The starting design was an antibody Fv, a heavy and a light variable domain, modelled against the biotin carboxyl carrier protein subunit of bacterial acetyl-CoA carboxylase.

Target: MGNLVSPLAGNVWKINVSVGDVVEMDDEVIILEALKMETPIYASDAGTVVKIAVKEGESVSEDQVLVVIE

Starting design: VH: QVQLQESGPGLVAPSQSLSITCTVSGFSLTRRNVNWVRQPPGKGLEWLGMIDKDGKASYNSALKSRLSISKDNSKSQVFLKMNSLHTDDTARYYCAREIQGALAYWGQGTTLTVSS VL: DIVLTQSPASLSASVGETVTITCRASGNIFKFLAWYQQKQGKSPQLLVYSASKLADGVPSRFSGSGSGTQYSLKINSLQPEDFGSYYCQHALGYPYTFGGGTKLEIK

This is the structural model for those sequences.
Amino acid sequence: MGNLVSPLAGNVWKINVSVGDVVEMDDEVIILEALKMETPIYASDAGTVVKIAVKEGESVSEDQVLVVIE
Amino acid sequence: QVQLQESGPGLVAPSQSLSITCTVSGFSLTRRNVNWVRQPPGKGLEWLGMIDKDGKASYNSALKSRLSISKDNSKSQVFLKMNSLHTDDTARYYCAREIQGALAYWGQGTTLTVSS
Amino acid sequence: DIVLTQSPASLSASVGETVTITCRASGNIFKFLAWYQQKQGKSPQLLVYSASKLADGVPSRFSGSGSGTQYSLKINSLQPEDFGSYYCQHALGYPYTFGGGTKLEIK
């Protein structure tokens, strides 16, 4: 069970997963917009998405929980 | 087993266009991004661009006007096209699959020589 | 675009020595940094991703570190097969860029 947290402040540009999705290591889960760049946030381990804690367009802070994967 | 293999024309005249194909196996182009990198003889690595799982491409800022990257998911092929070739475009061209933003799997590369 | 500056551009070292190669970014890249080894005539091979994570099959004598704009690759107990060129690459977002490279020669 693990939290996927934001490594930096930015805006949620795109959410590529839905609750119930099975992800693998390296699946692109969320794209952030930060420093005028689109920064992909990848799953670090395989699992099932149990919660999406953010919305597209939302501003997020460093270490903010984005997605919970179990 | 993840594999990538580049195929190109070898020799092309200046002002012509380059077309290189990257054929992949062991993963799906609908799930993973593919990058293009070149290396002139005796010089360093230069990132050219990529195509993402959804077919959206991004390009090296200095080369953007001459580059086009596309793919055919059903054939497991990624295509690099470069117009208006110069002798400075002589290089070994690689395709690579990224993991966590790093280029974990590379093809053998194919050499392009631009010469009259 | 993020510019990566590697230093040194070249170095020579003896088997068994420890060497450190550095990569400085023109802006914060938040540990989105990879290191590659390239032996003469071969494709590059990934050594480190996410600044400090070893790629599969890479010997533990390699280690990466750093944050912000300053990153390092360390090779402990240098072996003859470590001869070659080393490149850093940022992955904060597209476009990616590479450092200029470091050529490591074994004495």
């Amino acid at each position: 069970m693990g939290n996927l947290v934001s490594p930096l402040a930015g805006n949620v540009w795109k959410i590529n997963v839905s609750v119930g999705d099975v992800v693998e290591m390296d699946d692109e889960v969320i794209i952030l917009e930060a420093l005028k760049m689109e920064t992909p946030i990848y799953a670090s381990d395989a699992g099932t998405v149990v919660k999406i804690a953010v919305k597209e367009g939302e501003s997020v802070s460093e270490d903010q929980v984005l997605v919970v994967i179990e | 087993q993840v594999q990538l293999q580049e195929s190109g024309p070898g020799l092309v005249a200046p002002s012509q266009s380059l077309s290189i194909t990257c054929t992949v196996s062991g993963f799906s182009l609908t799930r993973r991004n593919v990058n293009w990198v070149r290396q002139p003889p005796g010089k360093g690595l230069e990132w050219l661009g990529m195509i993402d799982k959804d077919g959206k491409a991004s390009y090296n800022s200095a080369l953007k006007s001459r580059l086009s990257i596309s793919k055919d998911n059903s054939k497991s092929q990624v295509f690099l096209k470069m117009n208006s070739l110069h002798t400075d475009d002589t290089a070994r061209y690689y395709c690579a699959r990224e993991i966590q933003g790093a280029l974990a799997y590379w093809g053998q590369g194919t050499t392009l020589t631009v010469s009259s | 675009d993020i510019v990566l500056t590697q230093s040194p551009a070249s170095l020579s070292a003896s088997v068994g020595e420890t060497v450190t190669i550095t990569c400085r970014a023109s802006g914060n890249i938040f540990k989105f940094l990879a290191w590659y080894q390239q032996k003469q005539g071969k494709s590059p091979q990934l050594l480190v991703y996410s600044a400090s994570k070893l790629a599969d099959g890479v010997p533990s004598r390699f280690s990466g570190s750093g944050s912000g704009t300053q990153y390092s690759l360390k090779i402990n107990s240098l072996q003859p097969e470590d001869f070659g060129s080393y490149y850093c690459q940022h992955a904060l977002g597209y476009p990616y860029t590479f450092g200029g490279g470091t050529k490591l020669e074994i004495k």

All structures and outcomes here were computed, not measured, so every statement about binding is a prediction. Numbering runs sequentially along each chain, not by an antibody scheme.

The heavy chain made mostly polar contacts. Its Arg31 and Arg32, in CDR-H1, formed salt bridges with target Glu24 and Asp27, while CDR-H2 reached target Lys14, Glu28 and Glu38, and CDR-H3 met target Asp26, Tyr42 and Ala43. The light chain supplied nonpolar packing, with Phe30 against target Leu8 and Leu35, Phe32 against target Pro7 and Thr39, and Leu92 against target Met37.

## Variant 1: light-chain 30 and 94

With light-chain p.Phe30Val/p.Tyr94Ile, predicted binding was essentially unchanged, and the starting design stayed. The smaller Val30 kept target Leu8 but lost Leu35, which light-chain Leu92 picked up, perhaps in compensation. Position 94, in CDR-L3, only grazed the target with either side chain.

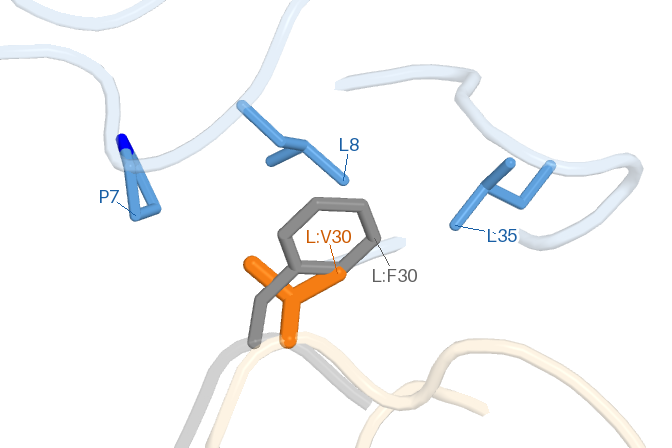
Light-chain p.Phe30Val near target Pro7, Leu8 and Leu35, with the old side chain gray, the new one orange and target residues blue. Each close-up shows one of several predicted models, with close polar atoms joined by dashes; the description keeps to bonds found in a majority of the models.

## Variant 2: heavy-chain 101 and light-chain 93

Heavy-chain p.Gly101Pro/light-chain p.Gly93Ile was predicted to weaken binding greatly, and no reliable pose emerged. Heavy-chain Gly101 had brushed target Tyr42, and light-chain Gly93 target Met37 and Glu38. Glycine permits tight approaches and unusual backbone angles, so either replacement might have disturbed its loop.

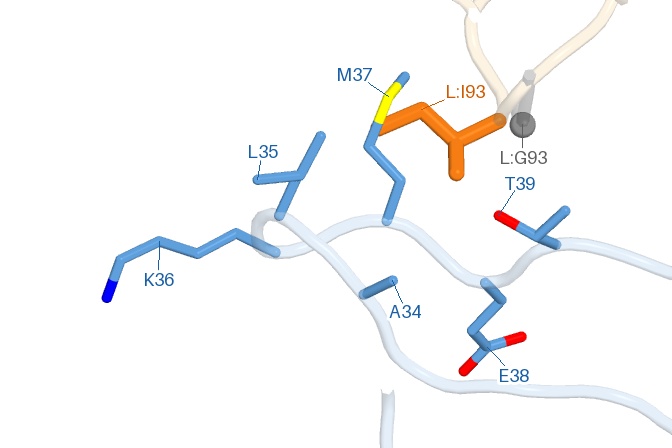
Light-chain p.Gly93Ile, laid onto the earlier design's pose, near target Met37, Glu38 and Thr39.

## Variant 3: heavy-chain 31

The predicted effect of heavy-chain p.Arg31Asn was negative. Arginine had rested against target Glu24 and paired its charge with Glu24 and Asp27. Asparagine, shorter and neutral, held no lasting contact, suggesting that this acidic patch rewards reach and positive charge.

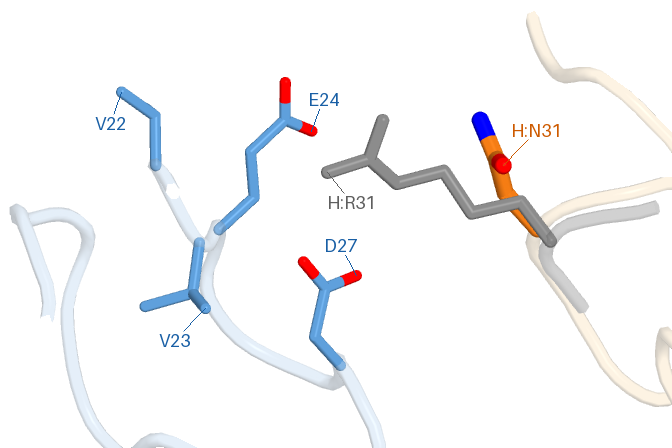
Heavy-chain p.Arg31Asn near target Glu24 and Asp27.

## Variant 4: light-chain 28 and 49

Light-chain p.Asn28Gln/p.Tyr49Trp reduced predicted binding. Position 28, in CDR-L1, skimmed target Leu35 before and after, while framework position 49 lost its faint contact with target Met25. These small differences did not explain the result.

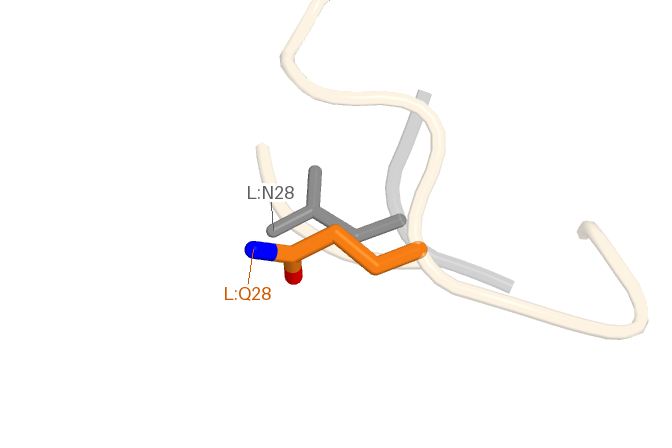
Light-chain p.Asn28Gln, with no target residue close enough to draw.

## Variant 5: heavy-chain 101

Heavy-chain p.Gly101Val was predicted to be harmful. Valine packed against target Tyr42, which glycine had only brushed, but neighbouring heavy-chain Gln100 lost its own packing there. The branched side chain may have gained its contact by unsettling CDR-H3.

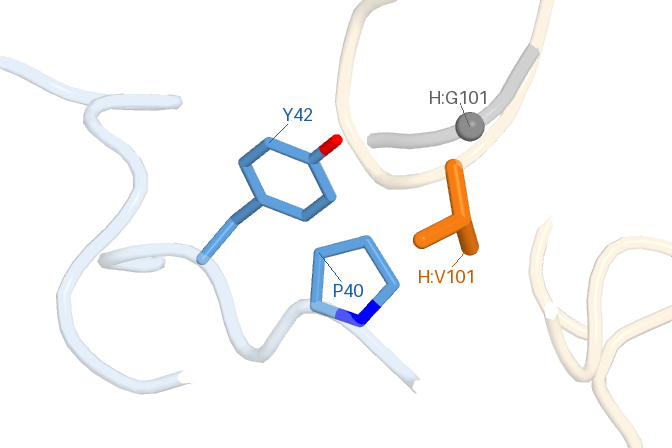
Heavy-chain p.Gly101Val near target Pro40 and Tyr42.

## Variant 6: light-chain 32 and 96

Predicted binding fell with light-chain p.Phe32Val/p.Tyr96Ile. Val32 lost the ring's packing on target Pro7 and Thr39, and Ile96 lost a marginal contact with target Tyr42. In the heavy chain, Asn33 gained a hydrogen bond to target Glu28, while Ile99 came off target Asp26. Removing the Phe32 ring was a plausible cause, though it was not tested alone.

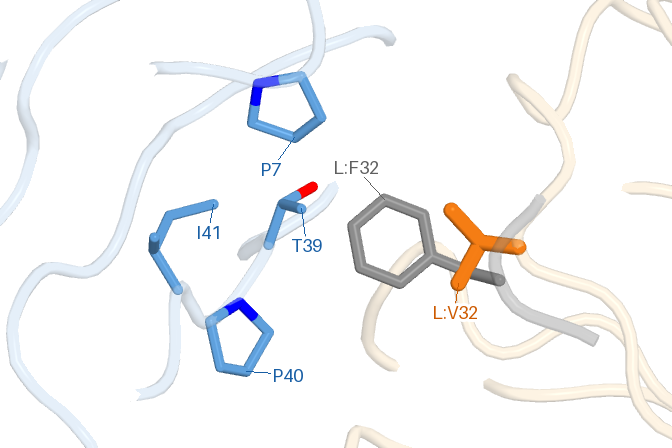
Light-chain p.Phe32Val near target Pro7 and Thr39.

## Variant 7: heavy-chain 101 and light-chain 90

For heavy-chain p.Gly101Pro/light-chain p.His90Val, the predicted effect was negative, and the complex could not be modelled with confidence. The original residues had only lightly touched target Tyr42 and Met37, respectively. Proline may have constrained CDR-H3, but its effect could not be separated from the valine's.

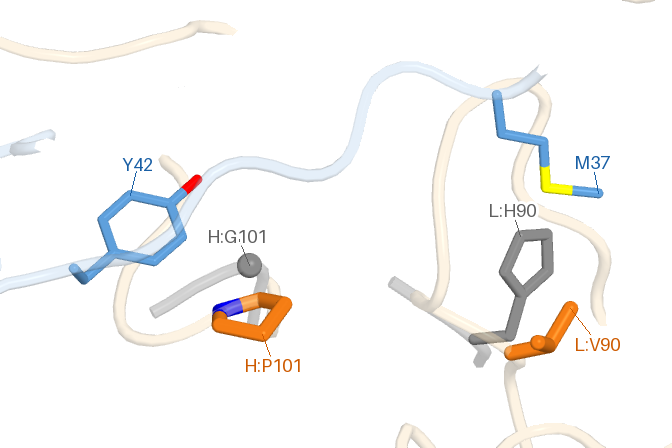
Heavy-chain p.Gly101Pro/light-chain p.His90Val near target Met37 and Tyr42.

## Variant 8: light-chain 30

Light-chain p.Phe30Leu sharply reduced predicted binding. Phenylalanine had covered target Leu8 and Leu35, whereas leucine gave no dependable pose. Smaller size alone could not be the reason, since valine had been tolerated here alongside light-chain p.Tyr94Ile. The contacts left that difference unexplained.

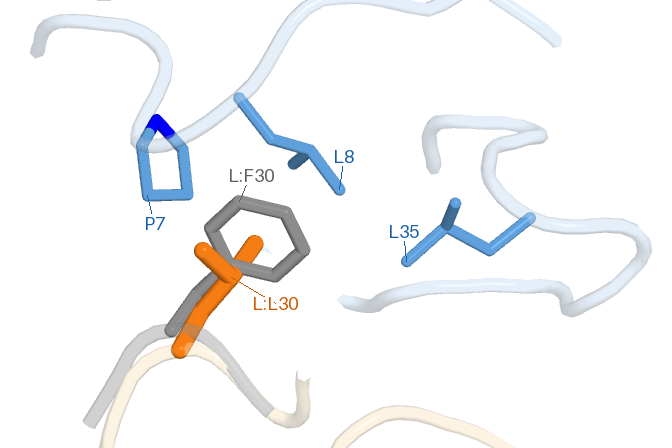
Light-chain p.Phe30Leu near target Pro7, Leu8 and Leu35.

## Variant 9: light-chain 49

On its own, light-chain p.Tyr49Trp was predicted to weaken binding, so it could account for the decline in variant 4. Again the slight contact with target Met25 vanished. The larger ring might have disturbed nearby loops, but the contacts offered no clear cause.

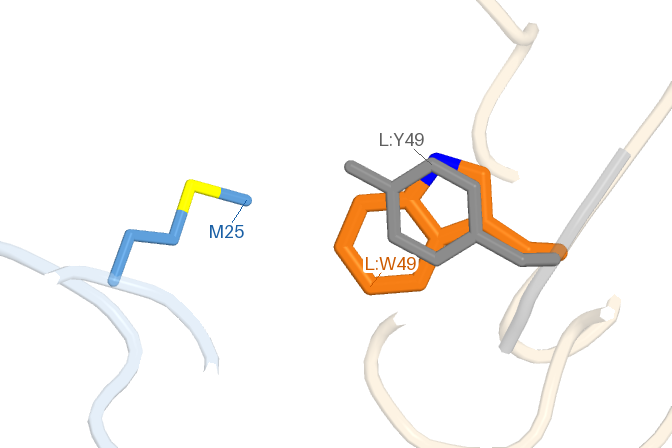
Light-chain p.Tyr49Trp near target Met25.

## Variant 10: heavy-chain 98

Heavy-chain p.Glu98Arg improved predicted binding and was carried forward in the best design so far. Arginine kept glutamate's hydrogen bond to target Tyr42 and also packed against it. Heavy-chain Gln100 gave up packing there and gained a backbone hydrogen bond to target Asp26. Removing a negative charge near that aspartate probably helped.

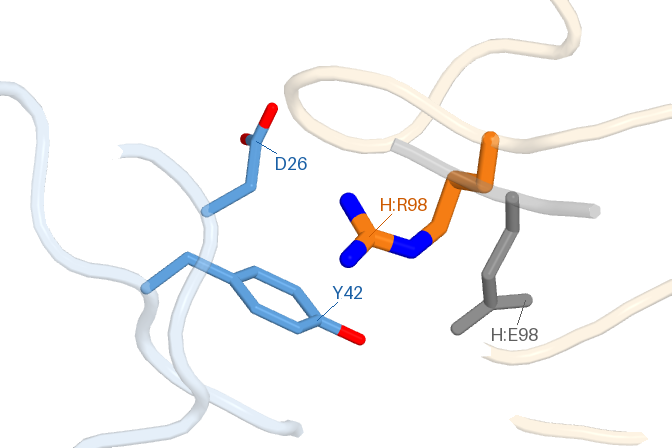
Heavy-chain p.Glu98Arg near target Asp26 and Tyr42.

## Variant 11: heavy-chain 97

Heavy-chain p.Arg97Ser was predicted to be harmless, but brought no clear gain and was not kept. Neither residue at this CDR-H3 position held a steady target contact, which may explain the tolerance. Elsewhere, heavy-chain Lys53 regained packing on target Glu28.

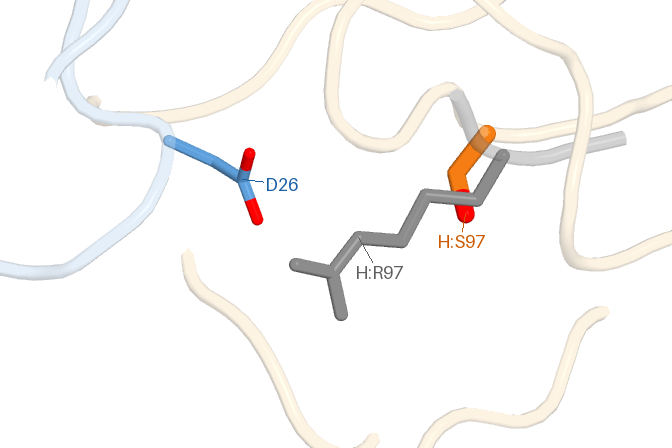
Heavy-chain p.Arg97Ser near target Asp26.

## Variant 12: heavy-chain 32 and light-chain 32

The predicted effect of heavy-chain p.Arg32Ala/light-chain p.Phe32Ser was strongly negative, leaving no trustworthy pose. The arginine had bridged to target Glu24 and Asp27, hydrogen-bonded to the Met25 backbone and packed on Asp26. The phenylalanine had covered target Pro7 and Thr39. Such short replacements probably removed an anchor from each chain, though their shares were unknown.

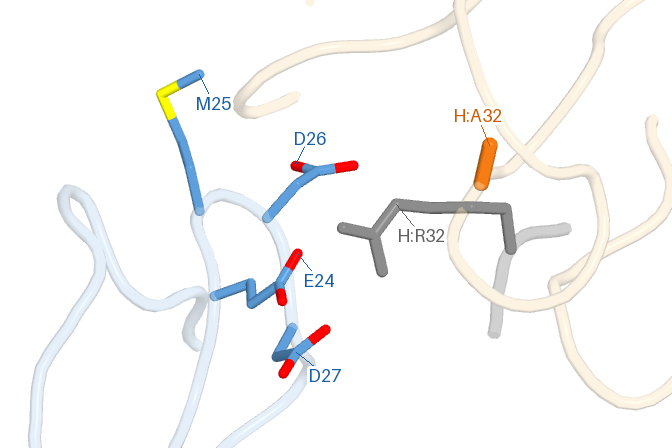
Heavy-chain p.Arg32Ala near target Glu24, Met25, Asp26 and Asp27.

## Variant 13: light-chain 93

Light-chain p.Gly93Thr was predicted to be very harmful, and the pose became uncertain. Gly93 lay by target Met37 and Glu38, next to light-chain Leu92, whose backbone hydrogen-bonded to target Thr39. Threonine, like the isoleucine of variant 2, branches near the backbone and may not fit this stretch of loop.

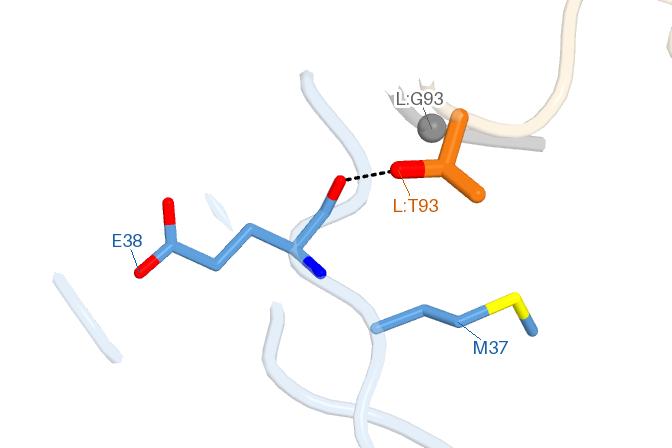
Light-chain p.Gly93Thr near target Met37 and Glu38.

## Variant 14: heavy-chain 32 and 99

Heavy-chain p.Arg32Tyr/p.Ile99Lys reduced predicted binding. Neutral Tyr32 merely grazed the acidic patch, without arginine's salt bridges, and Lys99 lost isoleucine's packing on target Asp26. Heavy-chain Arg98 gained packing on that aspartate but lost its hydrogen bond to target Tyr42. A positive charge at 99 apparently could not replace the one at 32.

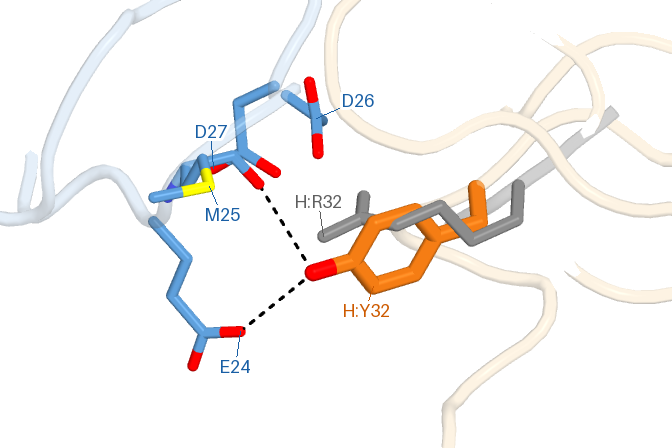
Heavy-chain p.Arg32Tyr near target Glu24, Met25, Asp26 and Asp27.

## Variant 15: heavy-chain 98 and 99

Heavy-chain p.Arg98Ser/p.Ile99Phe was predicted to strengthen binding, and both changes entered the best design so far. Ser98 gave up arginine's contacts with target Tyr42 and only brushed Asp26. Phe99 packed on target Met25 as well as Asp26, and heavy-chain Arg32 gained a salt bridge to Asp26. A broad ring suits methionine's nonpolar surface, but the gain belonged to the pair.

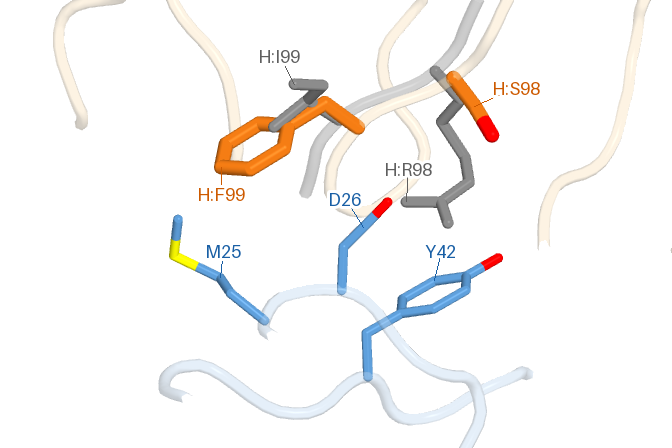
Heavy-chain p.Arg98Ser/p.Ile99Phe near target Met25, Asp26 and Tyr42.

## Variant 16: heavy-chain 98 and 102

Heavy-chain p.Ser98Arg/p.Ala102Gly left predicted binding about the same and was not adopted. Arg98 packed on target Tyr42 and formed a salt bridge with Asp26, while heavy-chain Arg32, Phe99 and Gln100 each lost an interaction with that aspartate. Heavy-chain Asp54 regained its bridge to target Lys14, and position 102 stayed out of contact. The gains and losses seemed to cancel.

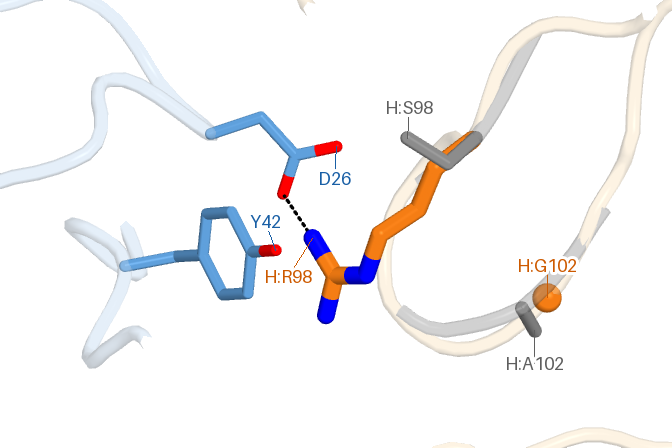
Heavy-chain p.Ser98Arg/p.Ala102Gly near target Asp26 and Tyr42.

## Variant 17: heavy-chain 98

Restoring the original residue with heavy-chain p.Ser98Glu had a negative predicted effect. Glutamate recovered its hydrogen bond to target Tyr42, and heavy-chain Asp54 again paired with target Lys14. Repulsion from target Asp26 probably outweighed both, consistent with neutral serine and positive arginine each faring better here.

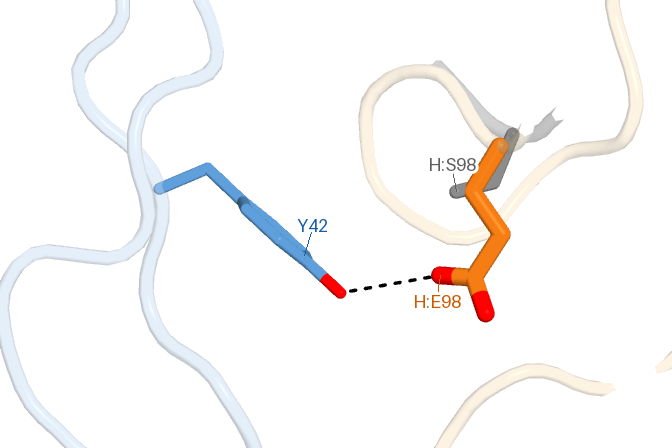
Heavy-chain p.Ser98Glu near target Tyr42.

## Variant 18: heavy-chain 101

Predicted binding dropped steeply with heavy-chain p.Gly101Asp. Aspartate lost even glycine's light contact with target Tyr42. Together with the valine and proline variants, this suggested that the loop needs glycine's small size or flexibility, with negative charge perhaps adding a further penalty.

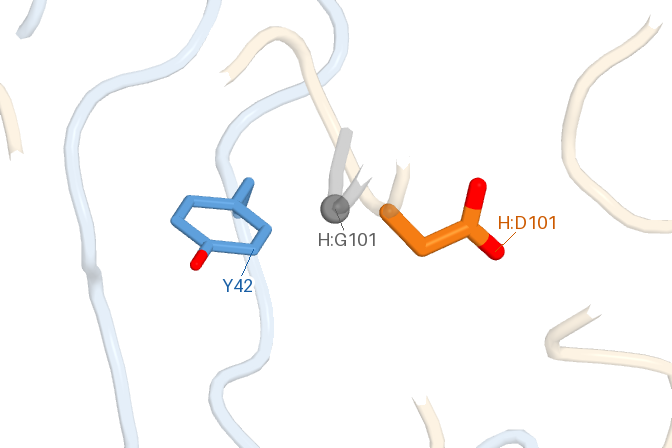
Heavy-chain p.Gly101Asp near target Tyr42.

## The final design

The best design overall was variant 15, which differed from the start by heavy-chain p.Glu98Ser/p.Ile99Phe. Its predicted binding was greatly improved over the starting design, and its interface was modelled with moderate confidence.

Final design: VH: QVQLQESGPGLVAPSQSLSITCTVSGFSLTRRNVNWVRQPPGKGLEWLGMIDKDGKASYNSALKSRLSISKDNSKSQVFLKMNSLHTDDTARYYCARSFQGALAYWGQGTTLTVSS VL: DIVLTQSPASLSASVGETVTITCRASGNIFKFLAWYQQKQGKSPQLLVYSASKLADGVPSRFSGSGSGTQYSLKINSLQPEDFGSYYCQHALGYPYTFGGGTKLEIK

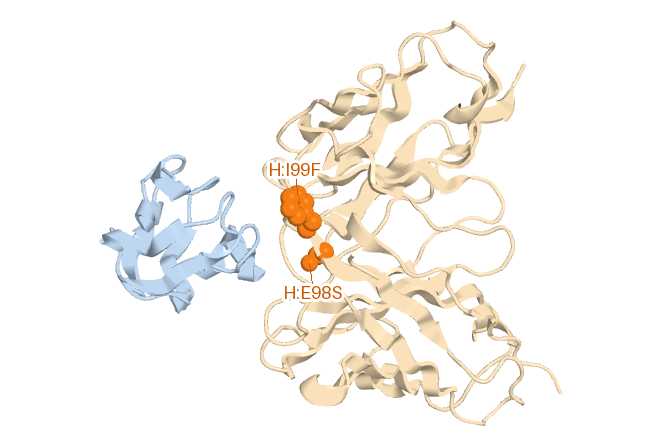
The whole final complex, with the target pale blue, the binder pale orange and the side chains that differ from the start as orange spheres.

## What this target wants from a binder

The predictions favored long, positive side chains at heavy-chain 31 and 32, facing target Glu24, Asp26 and Asp27. Around Asp26, the final model also had a salt bridge from heavy-chain Arg97, though that residue had been dispensable earlier, and hydrogen bonds from heavy-chain Gln100. Serine or arginine suited heavy-chain 98, beside a phenylalanine at 99 covering target Met25 and Asp26.

On the light chain, they favored keeping Phe30, Phe32 and Leu92 over the largely nonpolar surface of target Pro7, Leu8, Leu35, Met37 and Thr39, although Leu92 itself was never varied.

They disfavored acidic residues at heavy-chain 98 and 101, leucine at light-chain 30 and tryptophan at light-chain 49. They also favored leaving heavy-chain Gly101 and light-chain Gly93 alone: both hardly touched the target, yet every variant that replaced either was predicted to bind less well.